# Helical minibinder against a DUF4160 domain-containing protein

The binder covered a surface of strands and adjoining loops on its target, a DUF4160 domain-containing protein from Pseudomonadota. There, aromatic and small nonpolar residues lay beside a lysine–arginine pair and an acidic loop. All structures and binding effects described here were computed, and experiments would be needed to confirm them.

Target sequence: MPTLATFSTFVIRMYFEDHNPPHVHVVGPEFAAKVVIADGRVIRGALPARAEREAADWIAANRALLMAKWAEFQ

Starting binder, 78 residues: LIHIIKIIKRLIKIIKKYLRYLQRALDRADRRVKEAEARGASERTVRRAIIAAARVDDRKDYQQARLSRAERRLRRLQ

Modelled complex:
């Protein structure tokens, strides 16, 4: 279970051989979301505003690395 | 080697059974979102239903990843 990043109230994970589009899972004690790497769009679930901002900023800052990791995981 | 293959095959069967359960749970959670939306439930109620479905979806995707890895390992051993 590869955790890619750990924040105070959530973690960001990527699973091996996961379905498209390329995405990460943002999971906290009381929320969960599936977030598209390419644009930071939430395609399932919901995030508190602060978590959404922090996750989106981190994803944007690491987009190329995440896409490379996604390809590796396939 | 034969013992390891048998163990992996058993693991695959267990994960597949759990994935069928998780798919049914996801279908139920998705229906609850649609039903809450259709009856005009509060934003909080709809949001909670959406989050519940996402938690099931996350668990399903994790188990799918475990299955894929186990199947790959089995193919390498045969």
């Amino acid at each position: 279970m590869p955790t890619l990043a750990t924040f105070s109230t959530f973690v960001i994970r990527m699973y091996f051989e996961d379905h498209n589009p390329p995405h990460v899972h943002v999971v906290g004690p009381e929320f969960a979301a599936k977030v598209v790497i390419a644009d930071g769009r939430v395609i399932r679930g919901a995030l508190p505003a602060r978590a959404e901002r922090e996750a989106a900023d981190w994803i944007a800052a690491n987009r190329a690395l995440l896409m490379a990791k996604w390809a590796e995981f396939q | 080697l034969i013992h390891i293959i048998k163990i992996i095959k058993r693991l695959i069967k267990i994960i597949k059974k759990y994935l069928r359960y998780l798919q049914r749970a996801l279908d139920r959670a998705d229906r609850r979102v649609k039903e809450a939306e259709a009856r005009g439930a509060s934003e909080r109620t709809v949001r909670r239903a959406i989050i519940a479905a996402a938690r099931v979806d996350d668990r399903k995707d994790y188990q799918q990843a475990r299955l894929s890895r186990a199947e790959r390992r089995l193919r390498r051993l045969q």

The binder's second helix made nearly all the initial contacts. Each candidate was built from, and compared with, the working design, meaning the best design up to that point.

1. I51R put a long, charged side chain in place of binder Ile51, which rested on target Phe31 and Ala46. Predicted affinity was lower, and the starting binder remained the working design. Arginine kept both contacts and reached target Pro48, but binder Asp61 lost its hydrogen bond to target His25. This nonpolar patch probably suited a compact hydrocarbon better than a charge.

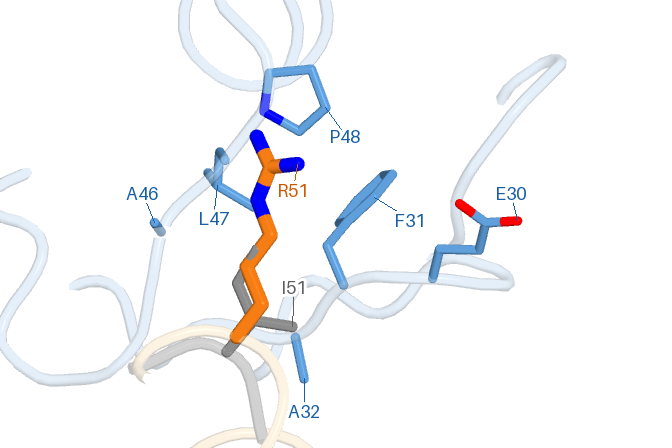
I51R, with the old side chain in gray, the new one in orange, and target residues including Phe31, Ala46 and Pro48 in blue. Here and below, any dashes link polar atoms that lie close in one sampled model; the text goes by what most predictions agree on, which may be fewer bonds.

2. Y62F removed the hydroxyl from binder Tyr62, which lay against target Met1 and Tyr15. Predicted affinity was about the same, so tyrosine stayed. Phenylalanine touched only target Tyr15, suggesting that neither the hydroxyl nor the Met1 contact contributed much.

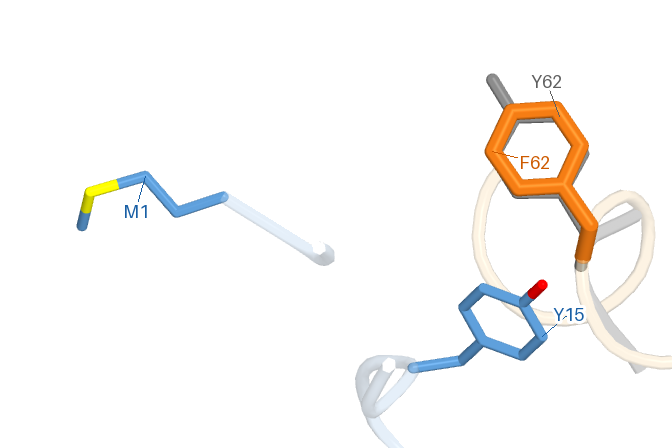
Y62F beside target Met1 and Tyr15.

3. I51N/D58S changed binder Ile51, on target Phe31 and Ala46, and binder Asp58, which hydrogen-bonded to target Tyr15 and His25. The candidate had far lower predicted affinity and was dropped. Asparagine kept the packing and added a hydrogen bond to the target Ala46 backbone, while serine retained only the bond to Tyr15. Polarity on a nonpolar patch and shorter reach toward target His25 may both have hurt.

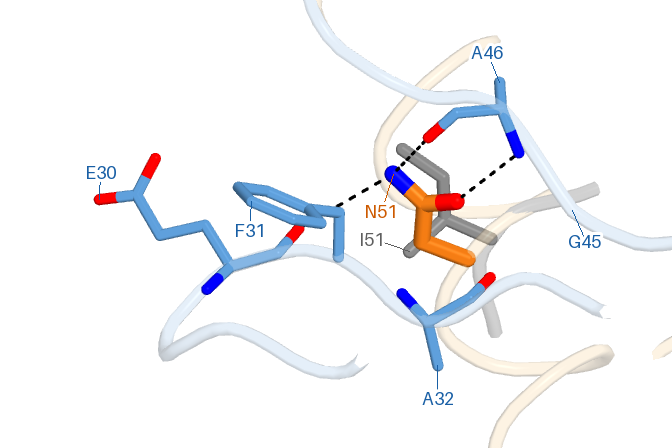
I51N near target Phe31, Ala32 and Ala46.

4. S68T/R69H replaced binder Ser68, hydrogen-bonded to target Glu17, and binder Arg69, which leaned on target Phe16. With predicted affinity essentially unchanged, neither substitution was kept. Threonine touched Glu17 without the hydrogen bond, and histidine had no stable partner. The lost interactions, near the end of the helix, appeared to matter little.

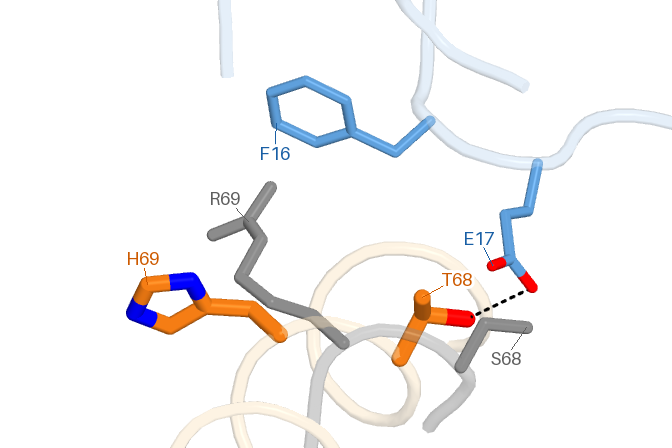
S68T/R69H with target Phe16 and Glu17.

5. A54Y introduced an aromatic ring at binder Ala54, whose methyl group met target Ala32 and Arg44. Predicted affinity came out lower, and alanine was retained. Tyrosine spread over more of the target and hydrogen-bonded to its His25, but binder Asp58 lost its own bond to that histidine, and binder Arg47 and Arg55 also lost contacts. The ring seemed to gain its interactions at its neighbors' expense.

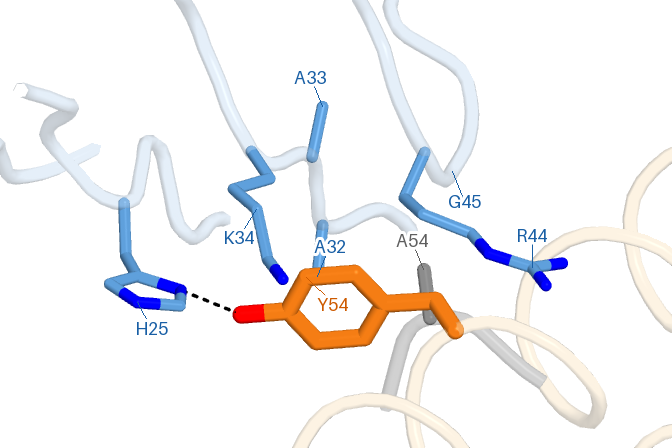
A54Y among target His25, Ala32, Lys34 and Arg44.

6. D57N/A65V neutralized binder Asp57, which formed salt bridges with target Lys34 and Arg44, and enlarged binder Ala65, on target Tyr15 and Phe16. Predicted affinity was far lower, and the pair was discarded. The binder could not be placed reliably, so no new contacts could be read. Loss of the salt bridges was a plausible cause, though the branched valine may have contributed.

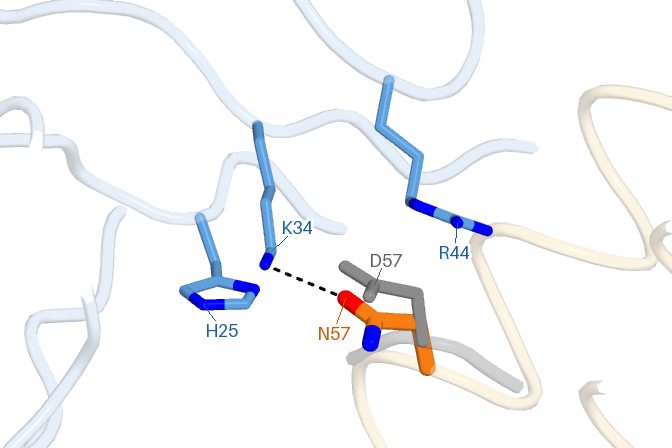
D57N with target His25, Lys34 and Arg44.

7. A53F/D57Q altered binder Ala53, which only grazed target Arg44, and binder Asp57, the charged partner of target Lys34 and Arg44. Much lower predicted affinity left the working design as it was. The modelled complex was too uncertain to interpret. Both candidates lacking the Asp57 charge had fared badly, which pointed to its importance, although neither changed that residue alone.

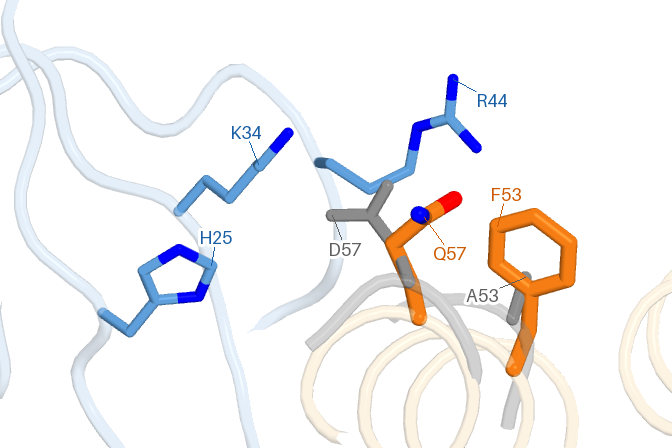
A53F/D57Q near target His25, Lys34 and Arg44.

8. Q23R/A65D placed charges at binder Gln23, which had no lasting target contact, and binder Ala65, next to target Tyr15 and Phe16. Predicted affinity was higher, and this candidate became the working design. Asp65 stayed against Tyr15 and hydrogen-bonded to the Phe16 backbone, while binder Tyr62 gained contact with target Pro2 and binder Asp61 lost a hydrogen bond to target His19. The new carboxylate may have anchored the target loop. Binder Arg23 found no steady partner, but an indirect contribution could not be excluded.

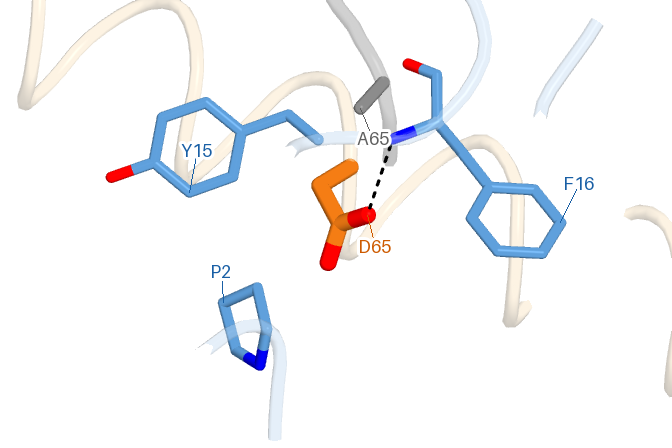
A65D beside target Pro2, Tyr15 and Phe16.

9. A54L/R55L put leucines at binder Ala54, on target Ala32 and Arg44, and binder Arg55, which touched target Glu30 and hydrogen-bonded to the Pro29 backbone. The pair was rejected, with far lower predicted affinity. No dependable binding arrangement emerged. Given the earlier tyrosine result, crowding at binder position 54 was a reasonable but unproven explanation.

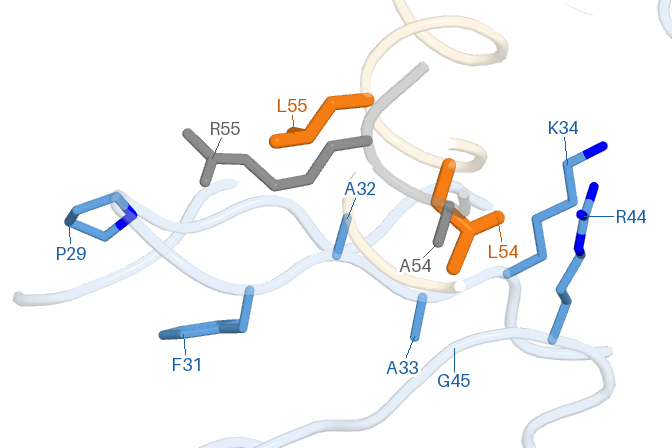
A54L/R55L with target Pro29, Phe31, Ala32 and Arg44.

10. R55M exchanged binder Arg55, at target Pro29 and Glu30, for a flexible, uncharged residue. This gave higher predicted affinity and was carried forward. Methionine gave up the backbone hydrogen bond but lay across target Glu30, Phe31 and Ala32, and binder Asp58 gained contact with target Val27. Nonpolar packing was apparently worth more here than the polar interaction it replaced.

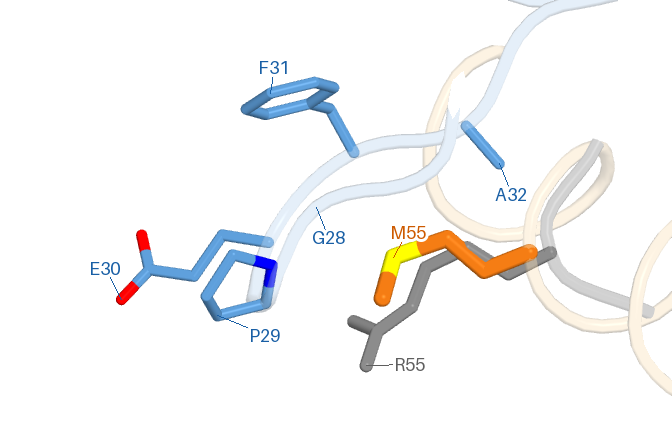
R55M alongside target Pro29, Glu30, Phe31 and Ala32.

11. D30Q removed the charge of binder Asp30, which formed a salt bridge from the first helix to target Arg44. Predicted affinity was lower, so aspartate stayed. Glutamine made no persistent target contact, and binder Ala54 and Met55 each lost some packing. As a single substitution, it gave fairly direct evidence that the salt bridge helped in the model.

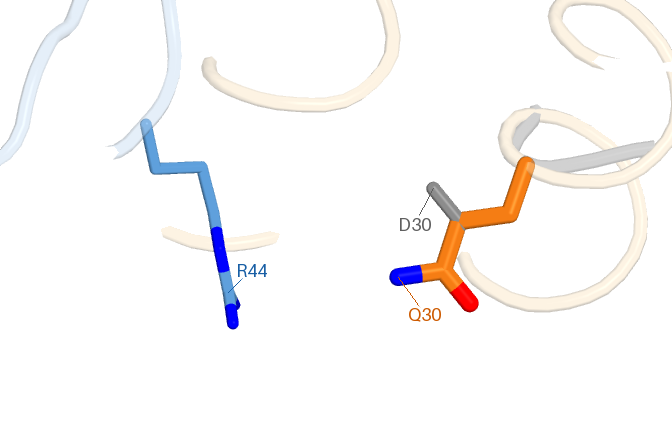
D30Q and target Arg44.

12. L26I/I50Y changed binder Leu26, in marginal contact with target Arg44, and binder Ile50, which covered target Gly45. The result was lower predicted affinity, and neither was adopted. Ile26 remained marginal, while Tyr50 touched both Arg44 and Gly45 on the target. These contacts did not explain the decline.

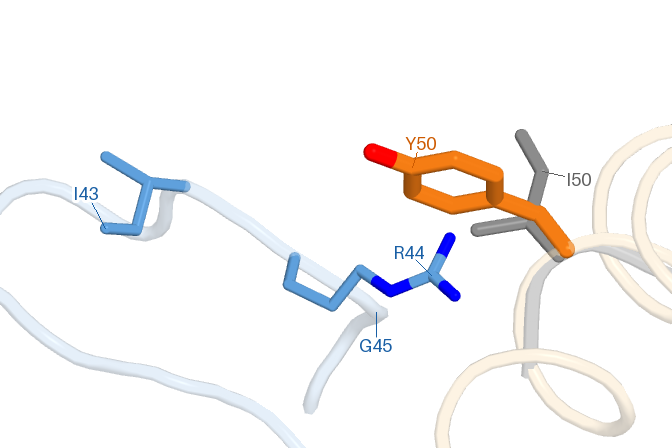
I50Y near target Ile43, Arg44 and Gly45.

13. R69H/R72Y replaced binder Arg69 and Arg72, which both touched target Phe16, with Arg72 also forming a salt bridge to target Glu17. Predicted affinity hardly moved, and the arginines were kept. Neither new ring engaged the target steadily, and binder Ser68 lost its hydrogen bond to Glu17. Tolerance of these losses suggested that this end of the interface contributed little.

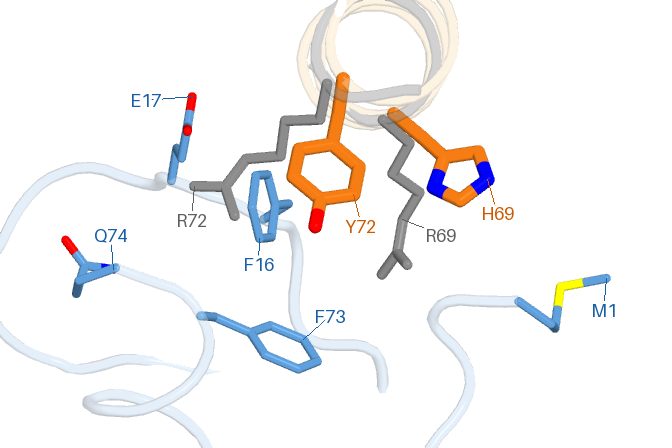
R69H/R72Y with target Phe16, Glu17, Phe73 and Gln74.

14. S68K/R72Q changed the binder's partners for target Glu17: hydrogen-bonded Ser68 and salt-bridged Arg72, which also touched target Phe16. The candidate was comparable in predicted affinity and was not taken up. Lysine lay along both target residues and bonded to the Glu17 backbone, while glutamine kept only the Phe16 contact. The salt bridge again looked dispensable.

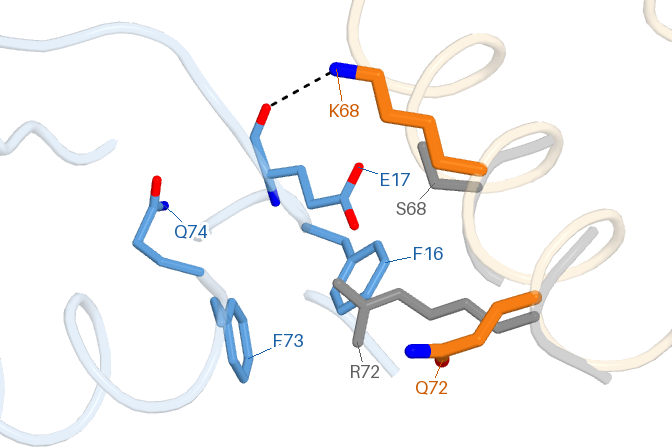
S68K/R72Q beside target Phe16, Glu17, Phe73 and Gln74.

15. D65T/R69N substituted binder Asp65, which met target Tyr15 and the Phe16 backbone, and binder Arg69, also on Phe16. Predicted affinity was lower, and the working design stood. Threonine preserved the backbone hydrogen bond and added packing with target Met1 and Phe16, while asparagine still touched Phe16. Since binder position 69 had tolerated histidine, position 65 seemed the likelier cause, perhaps through lost charge or threonine's poorer fit to a helix.

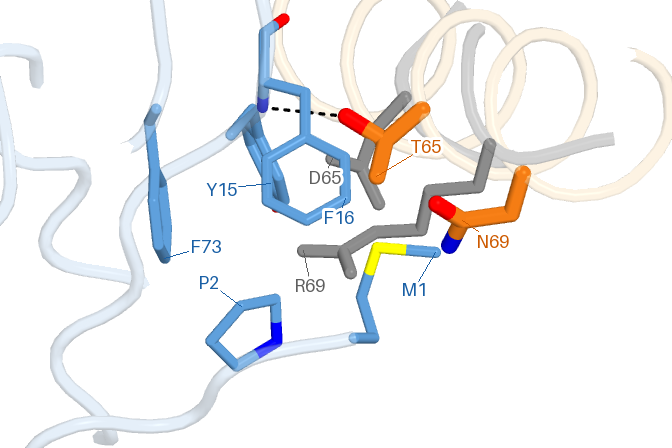
D65T/R69N among target Met1, Tyr15 and Phe16.

16. I50D/M55K introduced charges at binder Ile50, over target Gly45, and binder Met55, across target Glu30, Phe31 and Ala32. Predicted affinity was far lower, and both substitutions were set aside. Aspartate remained on Gly45, lysine kept only Phe31, and binder Asp58 lost contact with target Val27. Partly burying charges in place of nonpolar side chains was probably costly, though the two effects could not be separated.

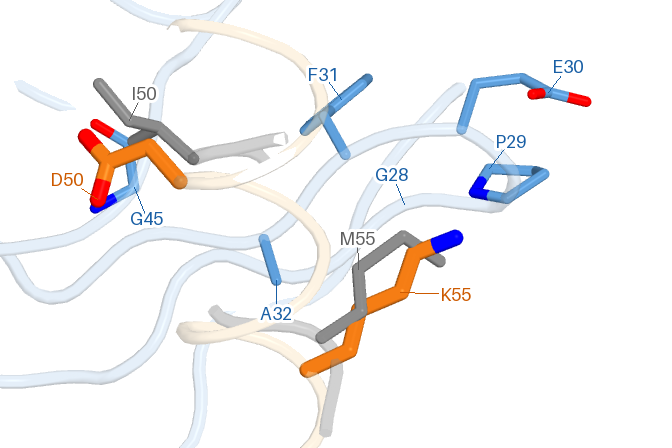
I50D/M55K with target Glu30, Phe31, Ala32 and Gly45.

17. R47D/D65N reversed the charge of binder Arg47, hydrogen-bonded to the target Leu47 backbone, and neutralized binder Asp65, at target Tyr15 and Phe16. Lower predicted affinity ruled the pair out. Asp47 had no stable partner, Asn65 reproduced the old contacts, and binder residues 54, 55 and 58 lost some packing. Either the missing arginine bond or a weaker hydrogen bond from neutral asparagine could have been responsible.

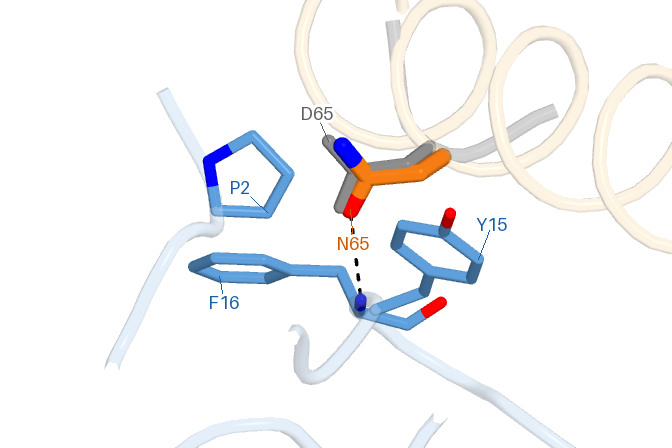
D65N near target Pro2, Tyr15 and Phe16.

18. L26V/D58E shortened binder Leu26, at the fringe of target Arg44, and lengthened binder Asp58, which formed a salt bridge with target Arg13, hydrogen-bonded to Tyr15 and His25, and touched Val27. Predicted affinity was higher, and both substitutions entered the working design. Glutamate preserved these interactions and added packing against target His25 and Ala32, while valine remained peripheral. The extra methylene probably filled the site better, although D58E was not tested alone.

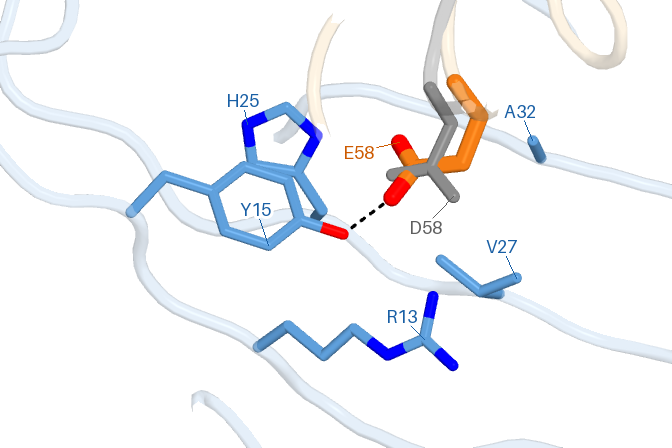
D58E among target Arg13, Tyr15, His25, Val27 and Ala32.

19. Y62P replaced binder Tyr62, by then resting on target Pro2, Arg13 and Tyr15. Predicted affinity was far lower, and tyrosine was retained. Proline touched only target Tyr15. It removed the aromatic surface that phenylalanine had preserved and, lacking a backbone NH, probably also disturbed the binding helix.

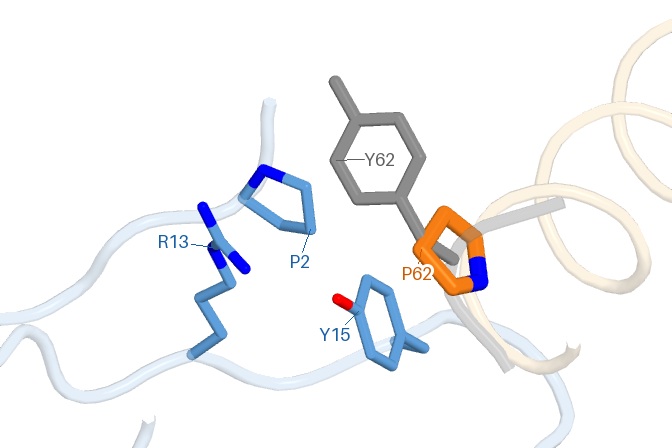
Y62P with target Pro2, Arg13 and Tyr15.

The best design was candidate 18, which carried Q23R/L26V/R55M/D58E/A65D. Its predicted affinity was far higher than that of the starting binder, and its interface was modelled with confidence.

Final sequence: LIHIIKIIKRLIKIIKKYLRYLRRAVDRADRRVKEAEARGASERTVRRAIIAAAMVDERKDYQQDRLSRAERRLRRLQ

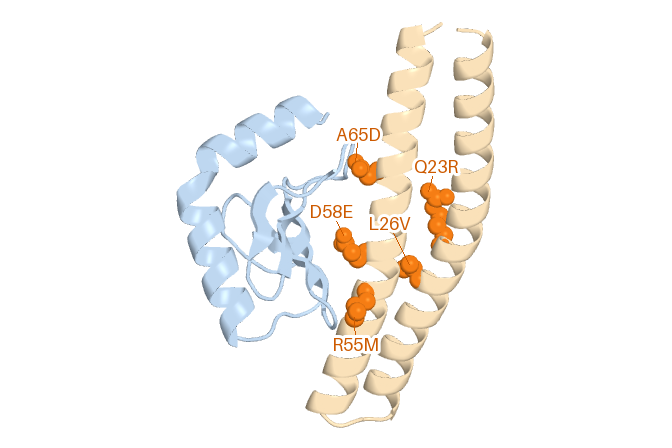
The final complex, with the target in pale blue, the binder in pale orange, and side chains that differ from the start as orange spheres.

Overall, the predictions favored a helix that presented acidic residues beside a nonpolar stretch. Binder Asp30 and Asp57 paired with target Arg44, and Asp57 also with target Lys34. Glutamate at binder position 58 spanned target Arg13, Tyr15 and His25, while aspartate at 65 met the target Phe16 backbone. Every candidate that removed an acid from one of these positions had lower predicted affinity, though only position 30 was tested alone. Binder Asp61 also paired with target Lys34 but was never varied.

Over target Phe31, Ala32, Gly45 and Ala46, the favored binder residues were isoleucine at 50 and 51, a small alanine at 54 and methionine at 55. An aromatic ring suited binder position 62, and arginine at 47 may have helped, whereas 68, 69 and 72 tolerated several replacements without gain. The predictions argued against charged or polar residues at 50 and 51, positive charge at 55, bulk at 54 and proline at 62.